# Minibinder variants against a Bacillales flavodoxin-like domain-containing protein

The target is a flavodoxin-like domain-containing protein from Bacillales.

Target sequence: MRTLVLYESLSGNTSRLAAIIAEMLEDKGVAVTIQPLRTFLNLKKEEGLALIQDKQKILIGTYTDDTHEPLELVEELLEEYDLAHADVAAFGTGDTQWGDRYCFAAREIARVYESAYPVLKIEQMPARNDLVTIEKWLEAMGSE

Starting binder sequence: MLSPEERALLQRLFNRYLAMVGAAPEAEQRAMLANPDFREYLLETSARVELSEEVRRIYDSLIELWNQ

Co-folded model of the target and the binder:
Amino acid sequence: MRTLVLYESLSGNTSRLAAIIAEMLEDKGVAVTIQPLRTFLNLKKEEGLALIQDKQKILIGTYTDDTHEPLELVEELLEEYDLAHADVAAFGTGDTQWGDRYCFAAREIARVYESAYPVLKIEQMPARNDLVTIEKWLEAMGSE
Amino acid sequence: MLSPEERALLQRLFNRYLAMVGAAPEAEQRAMLANPDFREYLLETSARVELSEEVRRIYDSLIELWNQ
């Protein structure tokens, strides 16, 4: 099982969530590649294709704010790469004071890629209490 | 109180996360340091885990940046 984790983070919340996901997957024997989405999109096309072609799962994580920058990066990902060979799941961080827009970017990722998995949504900086939620999400995906 | 397994996970997470932060552009590091949750995590966790030599250098660099 090979998994790619792509993330975009502004203030460290989403990157910490991506780090937790990667460690938990590796503890279960999953081979994980983790990379910022912006870094991935700056690769030469041949290099980007090499990273995605042998991955069975691709986890894409973003933050949500009012700039729409994370969604612009996801649109570029859709335009540049075909992910139909992989199971795509979305994760994100946000602030529940945003109401209907809480983790909107992550929800749009799941919608666009027609993900079969629930979106993992974590409020702000992932804390010790969030570890169980994250682990249950990974177990539900069958990431072994 | 953390179990030995929980402490080991916390240490691996801190080391991995700090390596990711150290690789980020300075502008992103400054945005992280402006986040009180990140600052609290940085200080509290560094006091509870062993840092690799590389992570120690990253931690020290972040503290210097924060004090600017």

None of these binders has been made or assayed; all structures and effects on binding are predictions.

## L9F

The L9F variant outperforms the starting sequence in silico by a wide margin. In the binder's first helix, L9 only grazes target D27, whereas F9 rests against target E23 and M24. Binder L13 also picks up a contact with target A19. The larger aromatic side chain probably covers a patch of the target helix that leucine reaches poorly. This variant becomes the parent sequence, the basis for further changes and comparisons.

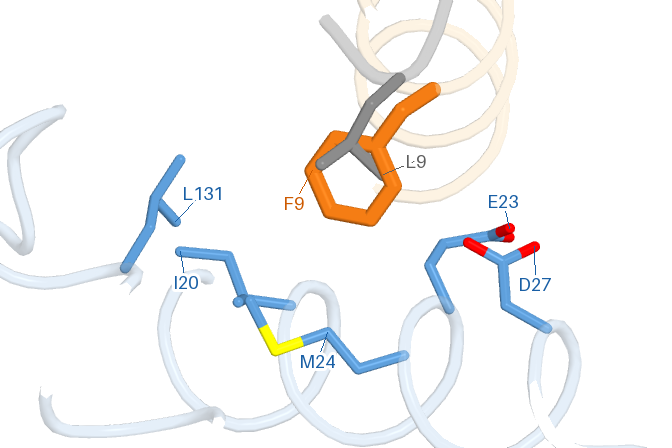
L9F, with the old side chain in gray, the new one in orange, and target I20, E23, M24, D27 and L131 in blue. These views use one predicted model apiece and draw its polar contacts as dashes; a bond that most other predictions lack is treated as absent in the text.

## Y17H

With Y17H, the modelled interaction gets stronger. Further along the first helix, binder Y17 hydrogen-bonds to the backbone of target G12 and lies against target S15, R16 and A19. Histidine keeps that packing but hydrogen-bonds to target S15 and the backbone of target R16, which suggests that its compact, polar ring suits this site. The gain comes even though binder L13 loses contact with target E23 and binder E28 now sits near the like-charged target E8. Y17H is carried forward.

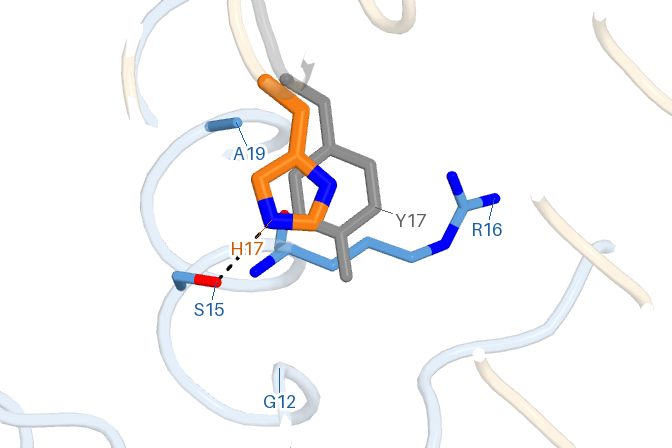
Y17H beside target G12, S15, R16 and A19.

## R16A

R16A is predicted to be strongly deleterious. Binder R16, in the first helix, lies along target A19, A22 and E23 and forms salt bridges with target E23 and E26. Alanine retains only a faint contact with E23. The cost likely reflects the loss of packing and charge pairing together, and the parent sequence keeps R16.

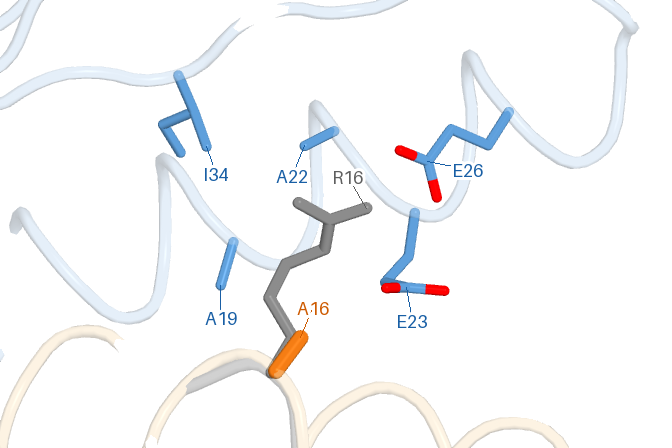
Binder change R16A, shown with target A19, A22, E23, E26 and I34.

## M32H

The M32H variant is predicted to bind worse than the parent sequence. M32, in the binder's second helix, sits against the target loop at S11 and G12. Histidine preserves these contacts and adds a hydrogen bond to target S15, so the contacts alone do not explain the decline. A flexible, nonpolar side chain may fit this loop more easily than a polar ring. M32 stays.

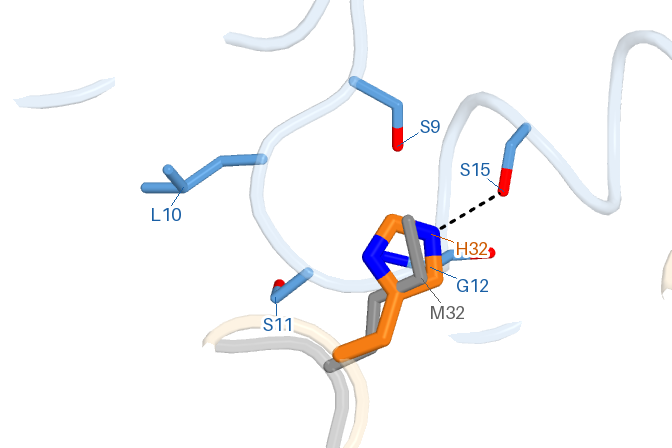
M32H next to target S9, L10, S11, G12 and S15.

## H17D

H17D makes the modelled interaction much weaker. The hydrogen bonds from binder H17 to target S15 and the target R16 backbone disappear, and aspartate only skims target S15, R16 and A19. A short carboxylate probably cannot cover the surface that the ring does, and the nearby positive charge of target R16 does not appear to compensate. The change is dropped.

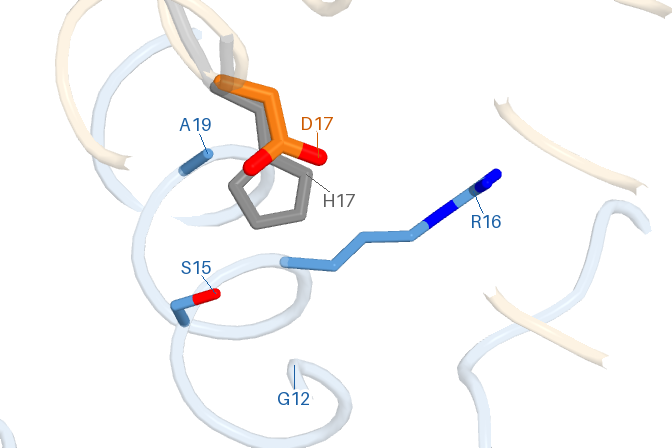
H17D with target G12, S15, R16 and A19.

## H17F

In silico, H17F underperforms the parent sequence. Phenylalanine still lies against target S15, R16 and A19, but its ring cannot make histidine's hydrogen bonds. Elsewhere, binder L13 regains contact with target E23, while binder N35 loses its packing against target S11. The penalty is smaller than with aspartate, suggesting that ring packing supplies part of this position's value and polar contacts add to it. H17 is retained.

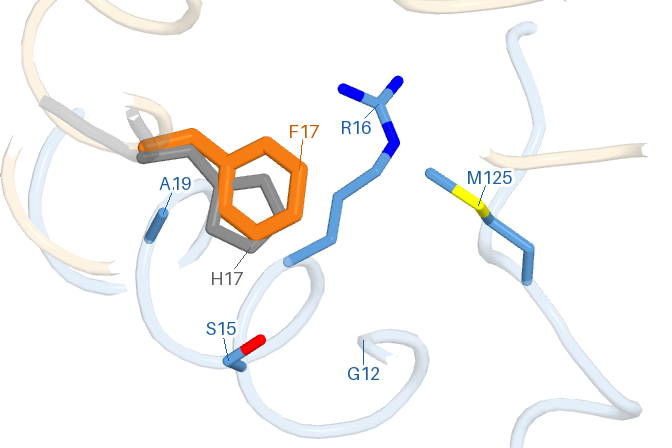
H17F among target G12, S15, R16, A19 and M125.

## H17N

The H17N variant is predicted to bind far worse. Asparagine keeps a contact with target R16 but reproduces neither histidine's hydrogen bonds nor its packing against target S15 and A19. An amide can both donate and accept hydrogen bonds, so polarity alone seems insufficient without the reach and shape of a ring. The parent sequence is unchanged.

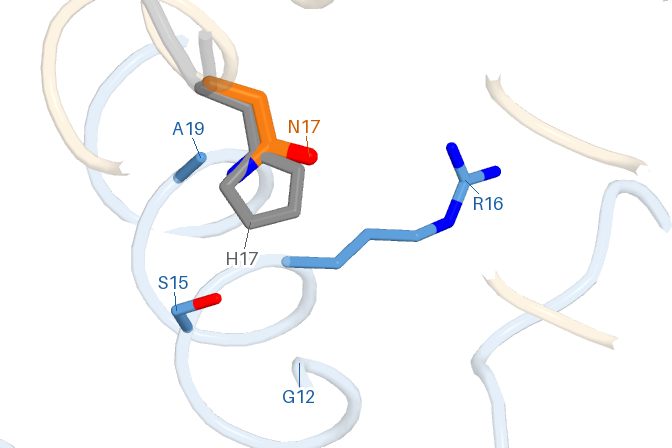
H17N, drawn with target G12, S15, R16 and A19.

## E6K

E6K is predicted to be highly deleterious. Near the start of the first helix, binder E6 forms a salt bridge with target R128, while lysine finds no stable partner on the target. Binder R48 also ends up near R128, placing like charges together, and binder L13 regains contact with target E23. Losing the acidic partner for R128 is the likeliest cause of the decline. E6 stays.

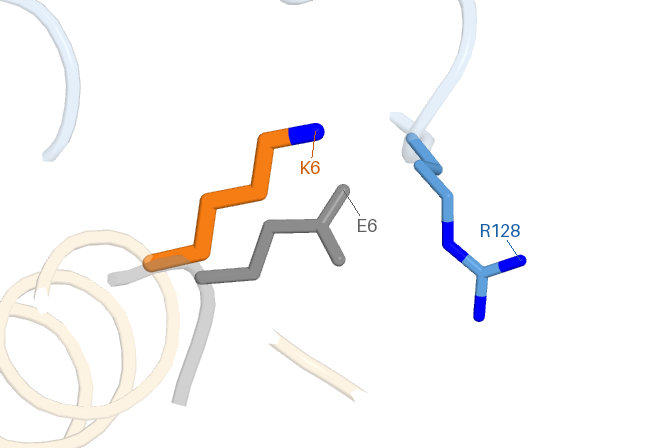
E6K and target R128.

## L13V

L13V is predicted to be beneficial. In the middle of the first helix, binder L13 contacts target A19 and I20; valine keeps these contacts and also meets target E23. Binder R12 now rests against E23 as well, and binder E28 is no longer close to the like-charged target E8. The smaller, branched side chain may let the binder and target helices settle together more snugly. V13 joins F9 and H17 in the parent sequence.

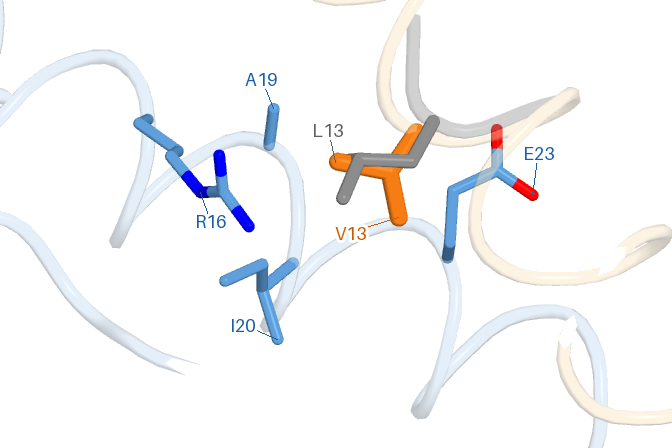
L13V facing target R16, A19, I20 and E23.

## H17Y

H17Y, which restores the starting residue, underperforms the new parent sequence in silico. Tyrosine hydrogen-bonds to the backbone of target G12 and lies against target G12, S15 and R16. It gives up histidine's hydrogen bonds to S15 and the R16 backbone, along with the contact to target A19. This agrees with the earlier Y17H comparison and suggests that histidine's polar atoms are better placed, whether binder position 13 is leucine or valine. H17 is kept.

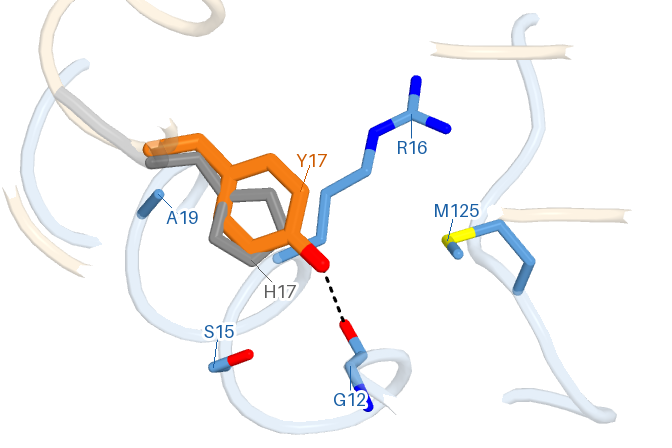
H17Y with target G12, S15, R16, A19 and M125.

## F9Y

The modelled interaction gets much weaker with F9Y. In the current parent sequence, binder F9 nestles against target E23, M24 and L131. Tyrosine keeps that packing and adds a hydrogen bond to the backbone of target I20, so no lost contact accounts for the result. One possibility is that taking the hydroxyl out of water and fitting it into this partly nonpolar site costs more than the bond returns. F9 remains.

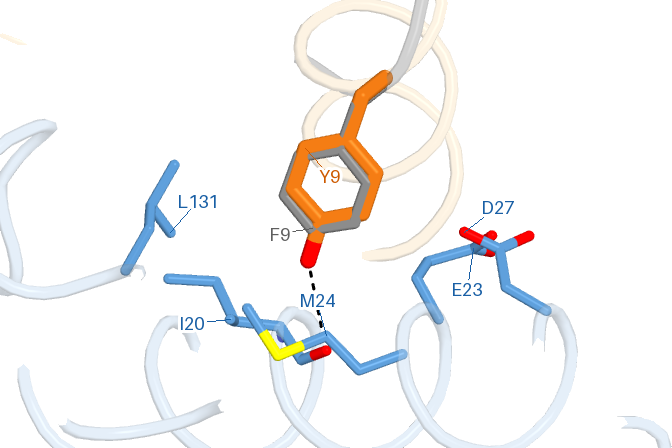
F9Y beside target I20, E23, M24, D27 and L131.

## H17F in the V13 background

With V13 in place, H17F is again predicted to bind worse than the parent sequence. Phenylalanine contacts target S15 and R16 but lacks histidine's hydrogen bonds, and this time the packing against target A19 is lost too. Since the change is unfavorable with or without that A19 contact, the missing hydrogen bonds are the more consistent explanation. It is not carried forward.

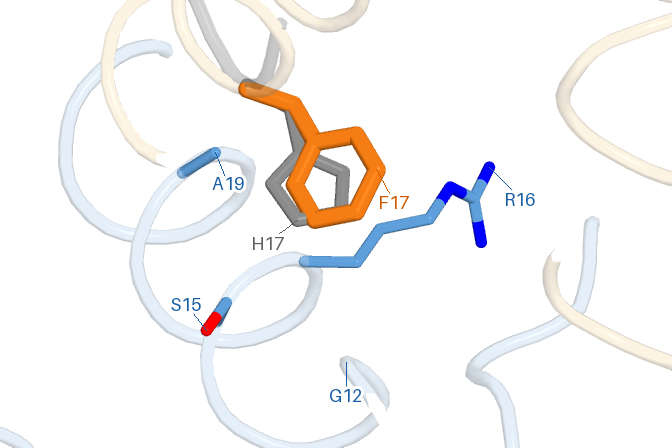
H17F in the V13 background, with target G12, S15, R16 and A19.

## H17A

H17A underperforms heavily in silico. Cutting the side chain back to a methyl group removes the hydrogen bonds and packing at target S15 and R16, leaving only a glancing contact with target A19. Alanine is generally comfortable in a helix, so the loss probably comes from the vacated interface and not from a disrupted binder helix. The parent sequence keeps histidine.

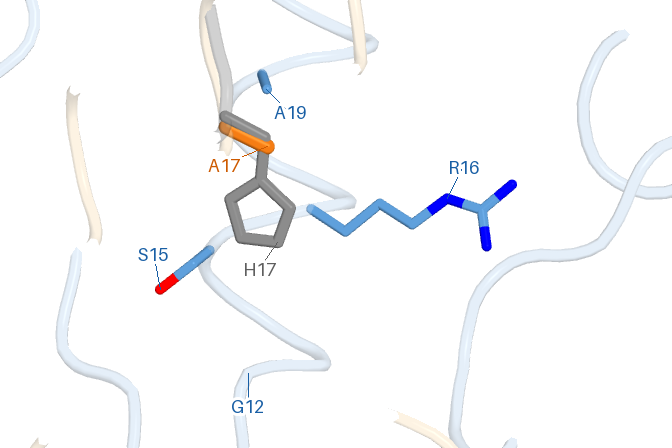
H17A near target G12, S15, R16 and A19.

## H17D in the V13 background

H17D is predicted to be strongly deleterious in this background too. Here aspartate does hydrogen-bond to target S15 and contact target R16 and A19, but it lacks histidine's packing against S15 and its bond to the target R16 backbone. A hydrogen bond to S15 therefore seems insufficient by itself. The missing ring and the cost of partly burying a charge could explain both aspartate results. The variant is set aside.

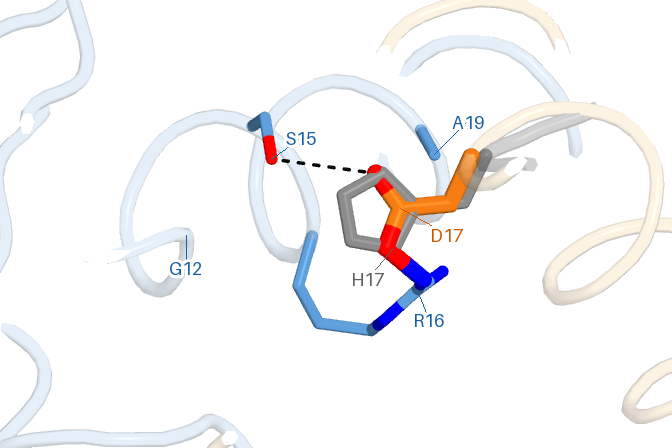
H17D in the V13 background, with target G12, S15, R16 and A19.

## R16I

R16I weakens the modelled interaction. Isoleucine at binder position 16 still rests against target A19 and E23, but loses arginine's contact with target A22 and its salt bridges to target E23 and E26. The penalty is milder than that of alanine in the earlier parent sequence, which suggests that nonpolar bulk recovers part of arginine's contribution. Binder R16 is retained.

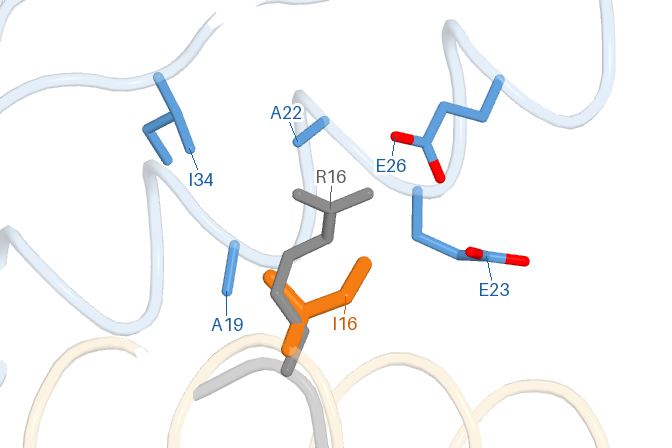
Binder change R16I, shown with target A19, A22, E23, E26 and I34.

## A31M

A31M is predicted to be neutral. In the binder's second helix, A31 only brushes target L10, and the longer methionine makes fuller contact with it. The added packing brings no clear benefit, perhaps because ordering a flexible side chain offsets the small gain in covered surface. The parent sequence keeps A31.

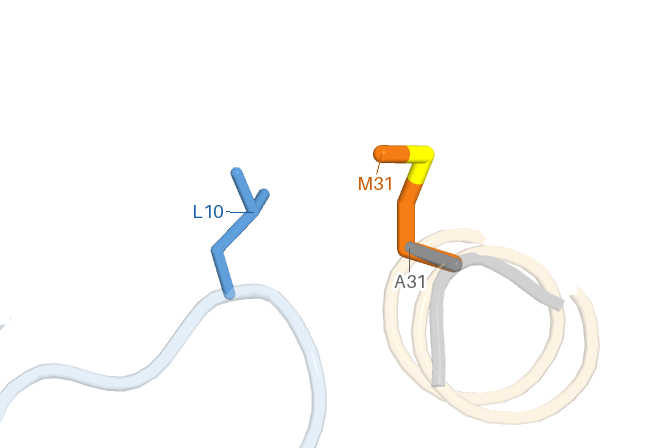
A31M next to target L10.

## E28N

The E28N variant performs about the same as the parent sequence in silico. Whether glutamate or asparagine, this second-helix residue makes only marginal contact with target L10. It appears too peripheral for the loss of its charge to matter, and the change is not adopted.

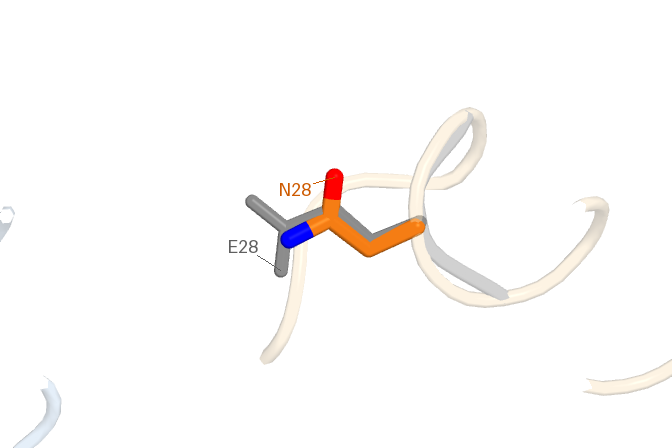
E28N, with no target residue close enough to be drawn.

## L9F+L13V+Y17H

The best design of the series carries L9F+L13V+Y17H. It is predicted to bind far better than the starting sequence, and its interface is modelled with confidence.

Final binder sequence: MLSPEERAFLQRVFNRHLAMVGAAPEAEQRAMLANPDFREYLLETSARVELSEEVRRIYDSLIELWNQ

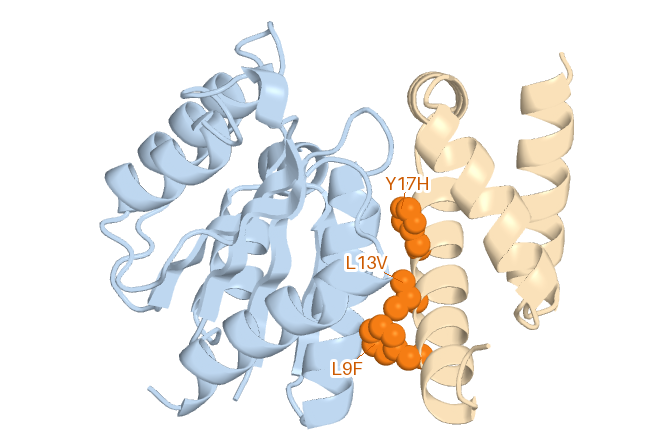
The final complex, with the target in pale blue, the binder in pale orange, and the side chains changed by L9F+L13V+Y17H as orange spheres.

## What this target wants from a binder

The predictions favor a binder helix laid along the target stretch from S15 to D27, with complementary charges. An acidic residue at binder position 6 pairs with target R128, and arginine at binder position 16 offers both packing and salt bridges to target E23 and E26. Binder R12 similarly pairs with target E23 and D27, though no variant tests its contribution.

On the same face, the favored binder residues are phenylalanine at position 9, against target E23, M24 and L131, and a compact valine at position 13, against target A19, I20 and E23. At binder position 17, histidine does best, apparently by combining ring packing with hydrogen bonds to target S15 and the target R16 backbone. Phenylalanine and tyrosine are predicted to be worse there, and alanine, asparagine and aspartate far worse.

Beyond that helix, methionine is preferred to histidine at binder position 32, while the changes tried at 28 and 31 make little difference. Other modelled contacts remain unprobed: binder M20 with target Y7, S15, A19 and I34; binder N35 with target S11 and N13; binder D37 and F38 with target M125; and binder Y41 with target R16.

The predictions argue against reversing the binder's charge at position 6, putting a shorter nonpolar residue at 16, or removing the ring at 17. They also caution against making a nonpolar contact polar just to add a hydrogen bond: F9Y and M32H each gain such a bond, and each is predicted to bind worse.